Side-chain swaps in a minibinder against a Roseateles glutaredoxin

The target is a glutaredoxin from Roseateles, or possibly one domain of it: MNTFRKTWLPLIVVAALAWGAAWGLRSWQAADQASRLQAAVKPGDIVMLSSTTCYFCAKARSWLNAHAVPHRECFIETDAACLAQFQALQAQGTPTFVVRGRRVVGFDREAILAALEP

The starting design is a minibinder of 63 residues: SRRERRRRIAREAMRIGRRITRRLIRWVRRQPGISRREERAMINFIELANILFNIQMILFALD

A model of the two together, with the target as the first chain:
């Protein structure tokens, strides 16, 4: 009992503090990005060229919905105009974002924010 | 840029984390009255915690 308290407790406390700090930093960053996107994005600004089996597309959709960021999603498998735009942009994979007409590769929130600047 | 700042923060945090990890491992090895099995378990816990922390910092830097 005393040996456990003397040796394991400090290790657990240090690990919990480090994990909590890292988690807090990531949560703050996500909130900052969400706030900046919510302030800048207007309806029609963000189009996600998506695929029905794309894991990263699902993650991006979930994040955008959770933070109420306006966007439109189209699927290259079922929407001919979506596929045409994907090919015209010479996109190499999904997701590919079109932000005010500018191509952004992948779900890169800082690149999306940069594309929203005049 | 914000991205460059995040990368810098992550690198420094991981550098500090490695230093702390080495110090904790040395502290564990100095502890009297623990078994060899307990010593290994504590060192493994410390190493795992550092790996998970580094993953958190890499994810922070990639956004």
């Amino acid at each position: 009992m005393n040996t456990f308290r003397k040796t394991w407790l400090p290790l657990i406390v240090v690990a919990a503090l480090a994990w909590g700090a890292a988690w807090g930093l990531r949560s703050w960053q996500a909130a900052d990005q969400a706030s900046r996107l919510q302030a800048a994005v207007k309806p029609g600004d963000i189009v996600m060229l998506s695929s029905t089996t794309c894991y990263f597309c699902a993650k991006a959709r979930s994040w955008l919905n959770a933070h109420a960021v306006p966007h439109r999603e189209c699927f290259i498998e079922t929407d001919a105009a979506c596929l045409a735009q994907f090919q015209a942009l010479q996109a190499q994979g999904t997701p590919t974002f079109v932000v005010r007409g500018r191509r952004v590769v992948g779900f890169d929130r800082e690149a999306i924010l940069a594309a929203l600047e005049p | 840029s914000r991205r460059e700042r995040r990368r810098r923060i992550a690198r420094e945090a991981m550098r500090i984390g490695r230093r702390i990890t080495r110090r904790l491992i040395r502290w564990v090895r100095r502890q009297p009255g623990i078994s060899r099995r307990e010593e290994r378990a504590m060192i493994n816990f410390i190493e795992l915690a550092n790996i998970l922390f580094n993953i958190q910092m890499i994810l922070f830097a990639l956004d």

The site is mostly helical. It runs from a largely nonpolar stretch of the target, Thr7 to Leu25, into a polar region formed by Arg26, Gln29, Asp32, Gln33 and Arg36, together with Asp108, Arg109 and Glu110. The binder's two helices lay mainly hydrophobic side chains along the nonpolar stretch, while both ends of its chain meet the polar region. All structures here are computed models, and the effects on binding are predicted from them rather than measured. Each round applies one or more swaps to the running best, initially the starting design.

Round 1. R3K is predicted to be neutral. In the binder's first helix, Arg3 forms a salt bridge with the target's Asp108. Lysine keeps the charge and the bridge, and adds contact with the target's Glu110 to no evident benefit. The swap is not kept.

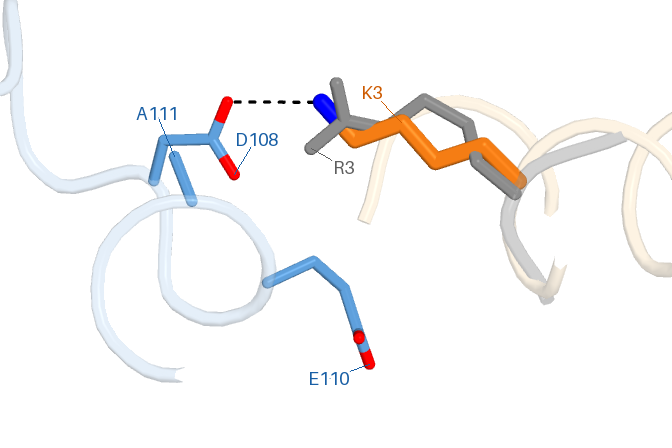
R3K beside target Asp108, Glu110 and Ala111, with the old side chain in gray, the new one in orange and target residues in blue. The close-ups each come from a single predicted structure, whose polar contacts are dashed; the text goes by what most predictions agree on, which may be fewer bonds.

Round 2. With R2L, the design is expected to be a much weaker binder. The binder's Arg2 pairs with the target's Asp32 and rests against its Arg36, despite their like charges. Leucine cannot form a salt bridge and may suit this charged patch poorly, but the variant cannot be placed reliably on the target, so the cause is uncertain. Arginine stays.

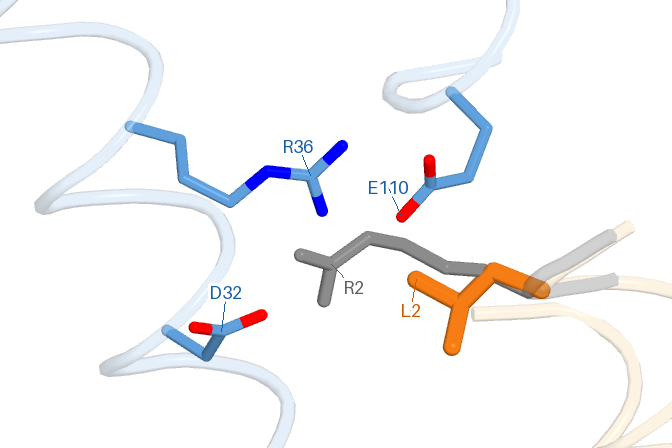
R2L laid onto the earlier design's pose, with target Asp32, Arg36 and Glu110.

Round 3. F45Q/Q56G is predicted to be strongly deleterious. In the binder's second helix, Phe45 lies among the target's Trp8, Leu11, Ile12 and Ala15, while Gln56 touches target Ala22 and hydrogen-bonds to target Arg26. No dependable binding position emerges for the variant, which is dropped. Losing an aromatic ring from a nonpolar surface could be responsible, as could loosening the helix with glycine.

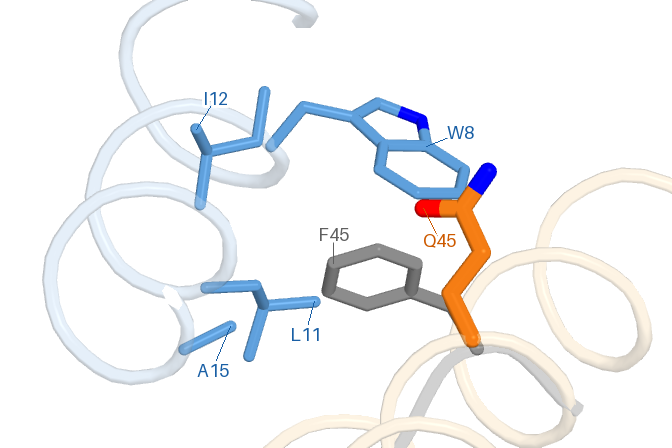
F45Q laid onto the earlier design's pose, with target Trp8, Leu11, Ile12 and Ala15.

Round 4. D63S is predicted to be beneficial. The binder's terminal residue trades a salt bridge with target Arg109 for a hydrogen bond to target Gln29, and binder Leu52 loses contact with target Trp19. A small, neutral hydroxyl side chain may fit this region of mixed charge more easily than a carboxylate. This design becomes the running best.

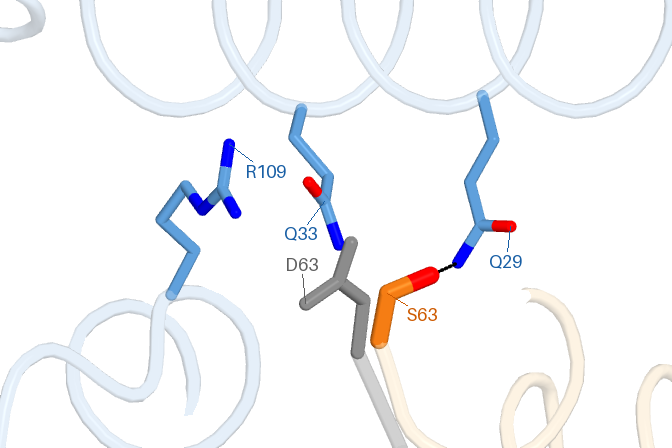
D63S with target Gln29, Gln33 and Arg109.

Round 5. The M42V/Q56W variant is expected to be a far weaker binder. Binder Met42 reaches the target's Thr7, Trp8 and Leu11, and binder Gln56 sits against target Ala22. Valine is shorter and less suited to a helix, while tryptophan may be too bulky. The modelled complex is too uncertain to show either effect, and neither swap is retained.

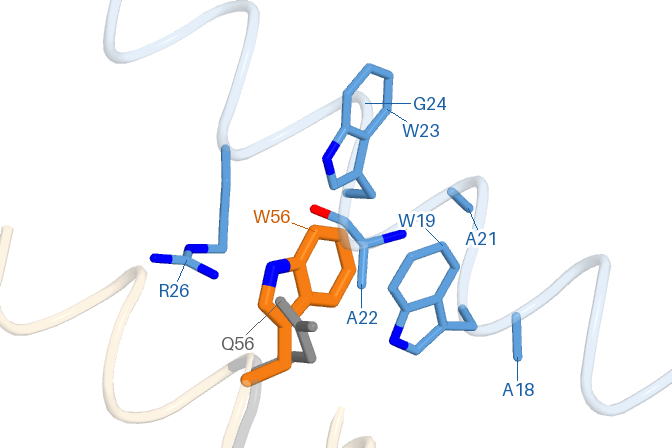
Q56W laid onto the earlier design's pose, with target residues including Trp19, Ala22, Trp23 and Arg26.

Round 6. R2D is predicted to be highly deleterious. Aspartate gives up the binder's salt bridge to target Asp32, forms another with target Arg36, and brings its negative charge near target Glu110. Repulsion may outweigh the new pairing for this short side chain in this particular design, although the contacts alone do not establish that. The running best stands.

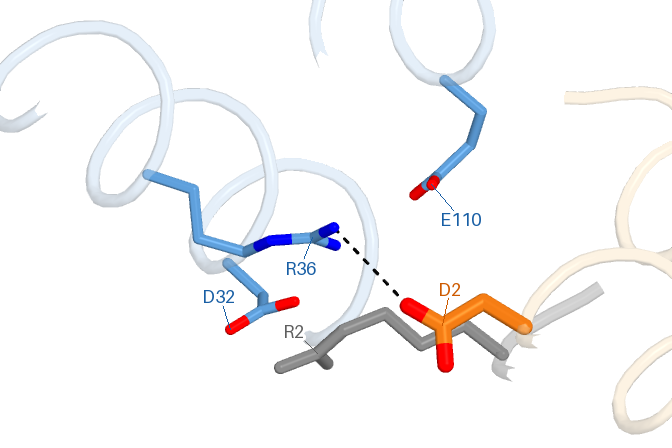
R2D with target Asp32, Arg36 and Glu110.

Round 7. I46F is expected to give a much weaker binder. Ile46, in the binder's second helix, belongs to the hydrophobic cluster around the target's Leu11. Phenylalanine is also nonpolar, yet the variant has no trustworthy placement, suggesting that the cluster may lack room for a ring here. Isoleucine is retained.

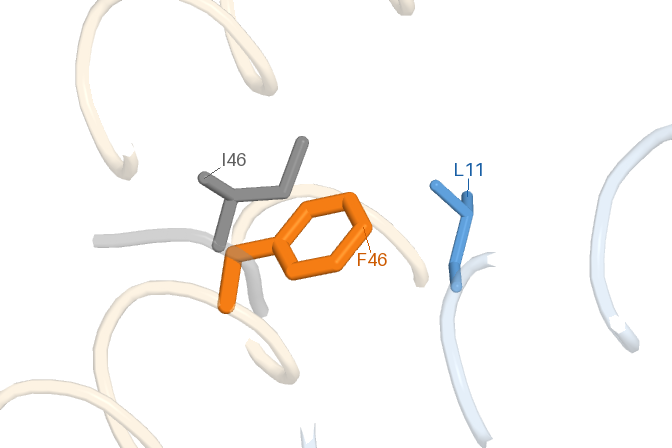
I46F with target Leu11.

Round 8. With R6Q, the design is expected to be a stronger binder. Arg6, in the binder's first helix, lies against target Gln29 and forms a salt bridge with target Glu110. Glutamine instead hydrogen-bonds to Gln29, as the backbone of binder Phe60 now does too. Binder Ser63 loses its own bond to that residue, and Phe60 loses contact with target Arg26. An amide, able both to donate and to accept hydrogen bonds, plausibly makes a better partner for the target's glutamine. R6Q joins D63S in the running best.

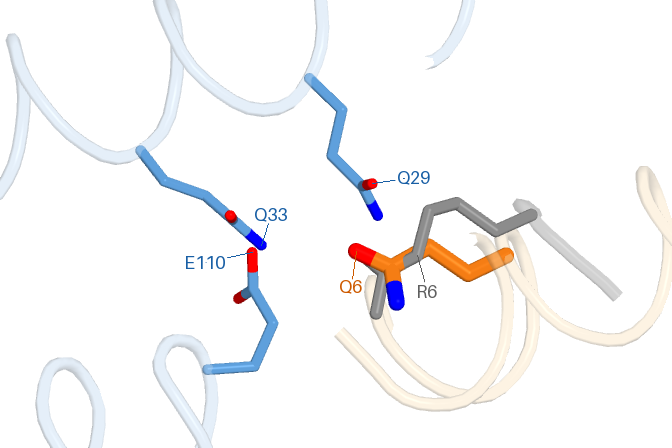
R6Q with target Gln29, Gln33 and Glu110.

Round 9. Q56T is predicted to be severely deleterious. In the running best, Gln56 touches the target's Ala22 and hydrogen-bonds to its Arg26. Threonine probably cannot reach as far, and its branching next to the backbone is less favorable in a helix. Without a reliable model of the new interface this remains an inference. The swap is discarded.

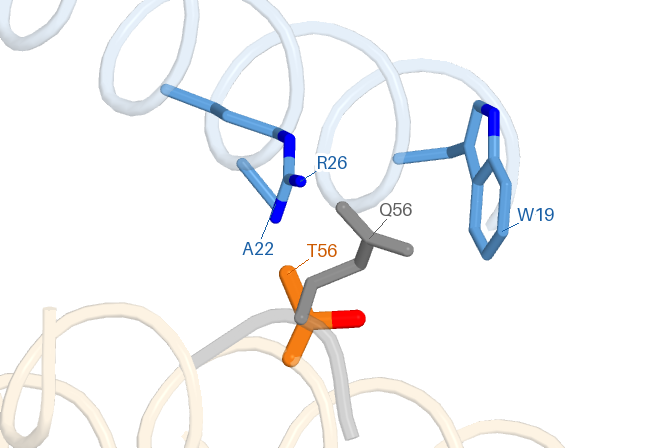
Q56T with target Trp19, Ala22 and Arg26.

Round 10. The pair L59K/L62I is predicted to be beneficial. Near the end of the binder's second helix, Lys59 preserves leucine's contact with target Arg26 and adds a backbone hydrogen bond to it. Ile62 just grazes target Asp108, where leucine had no consistent partner. Target Arg26 also gains a hydrogen bond from binder Ser63 and loses the one from binder Gln56. The benefit may come from this rearrangement, though neither swap can be credited alone. Both are carried forward.

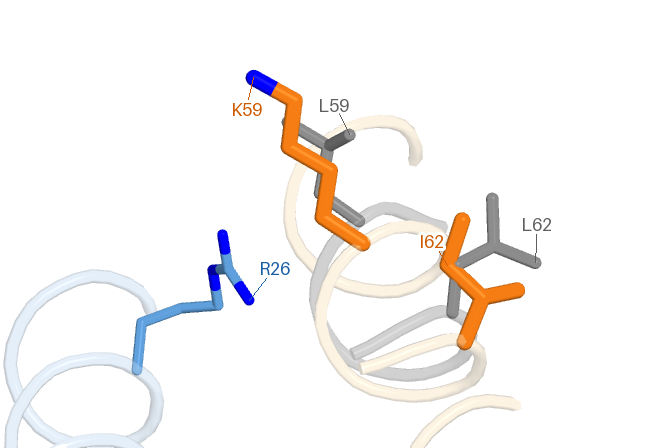
L59K/L62I with target Arg26.

Round 11. W27L/A41L is expected to yield a far weaker binder. Trp27, in the binder's first helix, covers the target's Thr7, Pro10 and Leu11. Leucine there makes no lasting contact, and binder Val28 also loses touch with target Leu11. Binder position 41 meets target Trp8 as either alanine or leucine. The lost contacts point toward removal of the broad indole ring, but the swaps are not tested separately. Both are dropped.

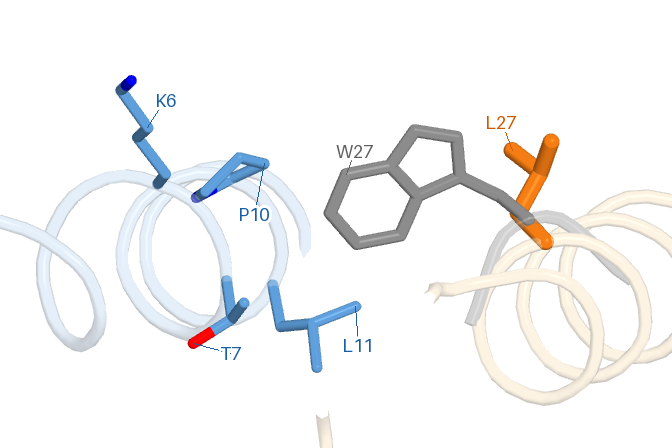
W27L with target Lys6, Thr7, Pro10 and Leu11.

Round 12. M57V is predicted to be strongly deleterious. Met57 extends from the binder's second helix to the target's Ala22 and Leu25, which valine appears too short to reach. Target Arg26 also loses its hydrogen bonds with binder Lys59 and Ser63, regains the one with binder Gln56, and lies near the lysine's like charge. Methionine stays.

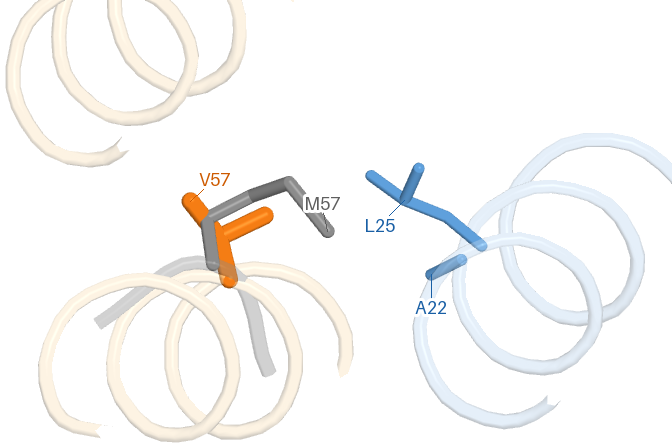
M57V with target Ala22 and Leu25.

Round 13. The R2K/M42N design is expected to be a much weaker binder. Lysine conserves the positive charge facing target Asp32, whereas asparagine puts a short polar group where methionine meets the target's Thr7, Trp8 and Leu11. The latter is the larger chemical change, but the variant's position on the target is unresolved and either swap could contribute. Neither is kept.

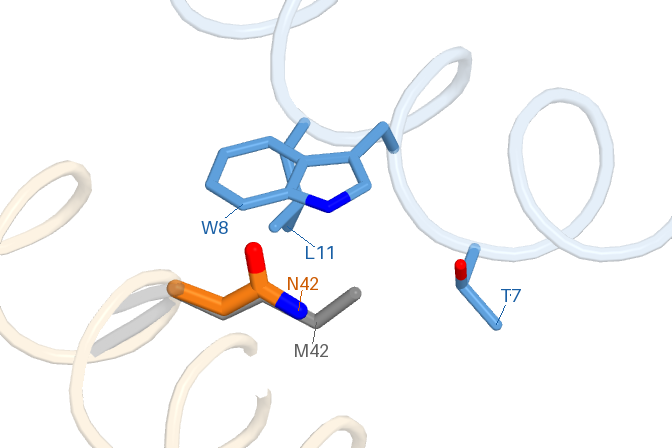
M42N laid onto the earlier design's pose, with target Thr7, Trp8 and Leu11.

Round 14. A49L is predicted to be highly deleterious. Ala49, midway along the binder's second helix, only brushes the target's Ala15. With leucine, no convincing complex is obtained. Light contact need not mean spare room, and the larger side chain may push binder and target apart. Alanine remains.

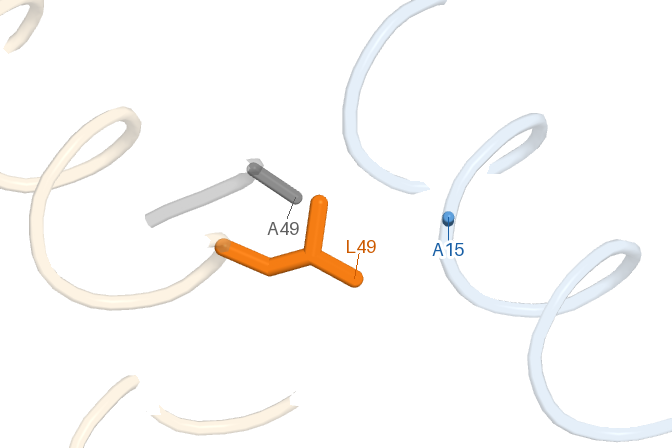
A49L with target Ala15.

Round 15. T21A is predicted to leave binding essentially unchanged. Neither threonine nor alanine at this position in the binder's first helix engages the target consistently, which probably explains the tolerance. The running best keeps threonine.

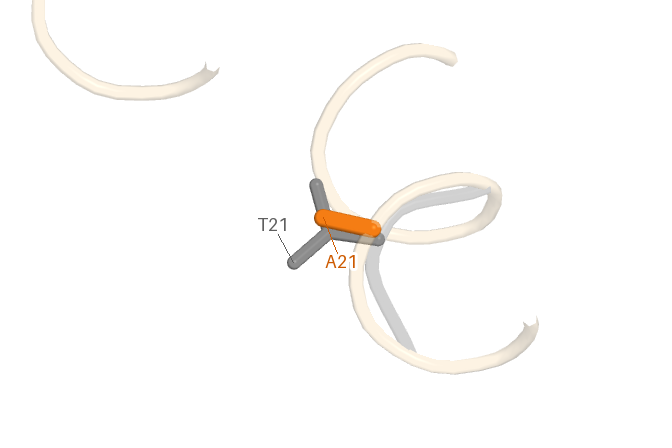
T21A, with no target residue close enough to be drawn.

Round 16. R2E is predicted to be neutral. Glutamate loses the binder's salt bridge to target Asp32 and sits against the like-charged target Glu110, but it also removes the positive charge beside target Arg36. Meanwhile, target Arg26 exchanges its backbone hydrogen bond with binder Lys59 for a bond with binder Gln56. The Asp32 bridge thus seems dispensable here. The contacts do not explain the contrast with R2D, which differs in side-chain length and was made in an earlier design. The swap is not adopted.

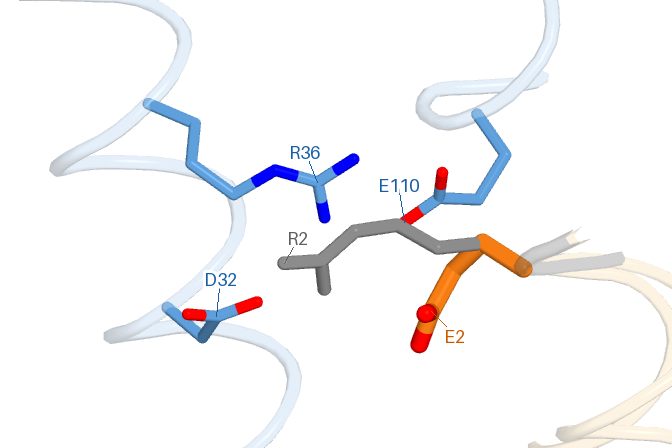
R2E with target Asp32, Arg36 and Glu110.

Round 17. R3K, now applied to the current running best, is expected to give neither a stronger nor a weaker binder. As in round 1, lysine maintains the salt bridge to target Asp108, so either positive side chain appears to serve. Arginine is left in place.

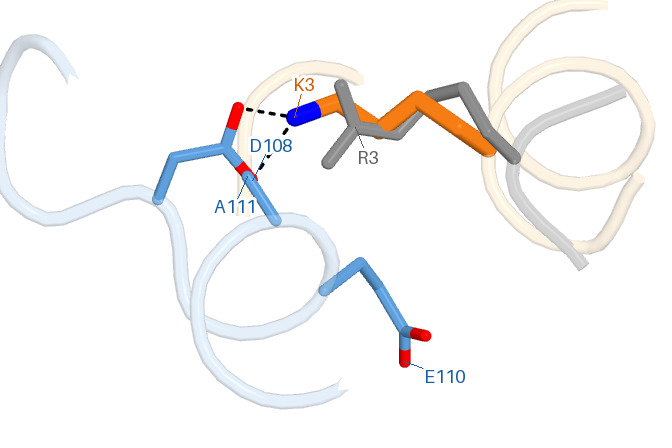
R3K with target Asp108, Glu110 and Ala111.

Round 18. I62P is predicted to be severely deleterious. The glancing contact with target Asp108 disappears, and the losses spread: binder Arg2 leaves target Glu110, binder Met57 leaves target Leu25, and binder Lys59 loses its backbone bond to target Arg26, which bonds to binder Gln56 instead. Proline lacks a backbone amide hydrogen and probably distorts the end of the helix. The swap is rejected.

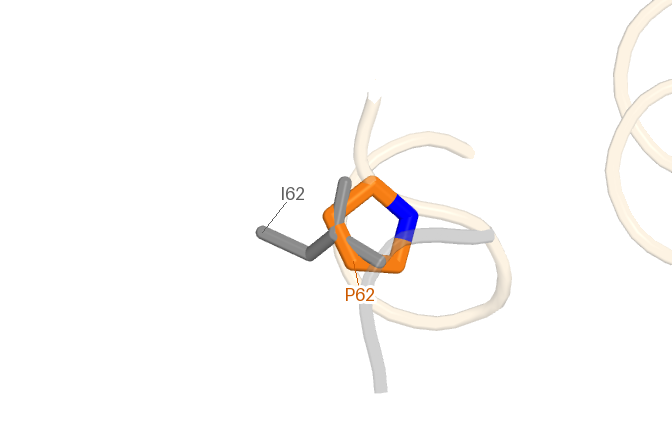
I62P, with no target residue close enough to be drawn.

The overall best is the design from round 10, which carries R6Q/L59K/L62I/D63S and is expected to be a much stronger binder than the starting design. Its sequence is: SRRERQRRIAREAMRIGRRITRRLIRWVRRQPGISRREERAMINFIELANILFNIQMIKFAIS

Its interface is modelled with confidence. Binder Ser63 hydrogen-bonds to the target's Arg26 and Arg109, and makes backbone-mediated bonds with the target's Gln33, Arg109 and Glu110. At the opposite end of the site, binder Glu38 hydrogen-bonds to target Trp8.

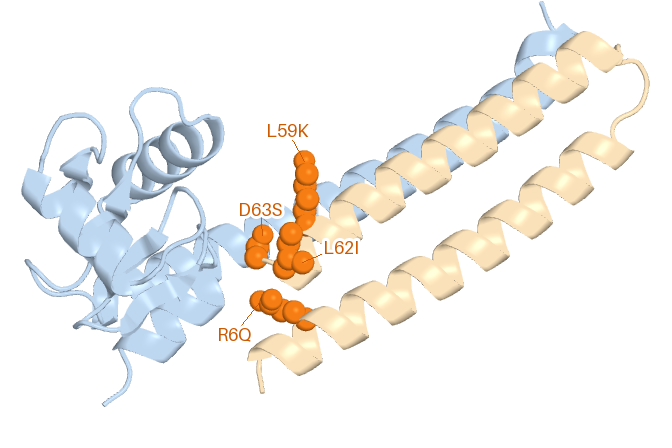
The whole final complex, with the target in pale blue, the binder in pale orange and side chains that differ from the start as orange spheres.

Along the target's nonpolar stretch, the predictions favor closely fitted hydrophobic side chains. The binder's Leu24, Trp27, Val28, Met42, Phe45 and Ile46 surround target Leu11, a small Ala49 faces target Ala15, and the binder's Phe53, Met57 and Phe60 cover the target from Ala18 to Leu25. In the polar region, they favor neutral hydrogen-bonding groups, with glutamine at binder positions 6 and 56 and serine at 63, along with the Lys59/Ile62 pair. Binder position 3 accepts arginine or lysine opposite target Asp108. Position 2 accepts arginine or, in the final design, glutamate, whereas leucine and aspartate fare poorly in earlier ones. The predictions argue against added bulk at 46 or 49, short branched residues at 56 or 57, and proline at 62. Less certainly, because the evidence comes from paired swaps, they also disfavor smaller or more polar side chains at 27, 42 and 45.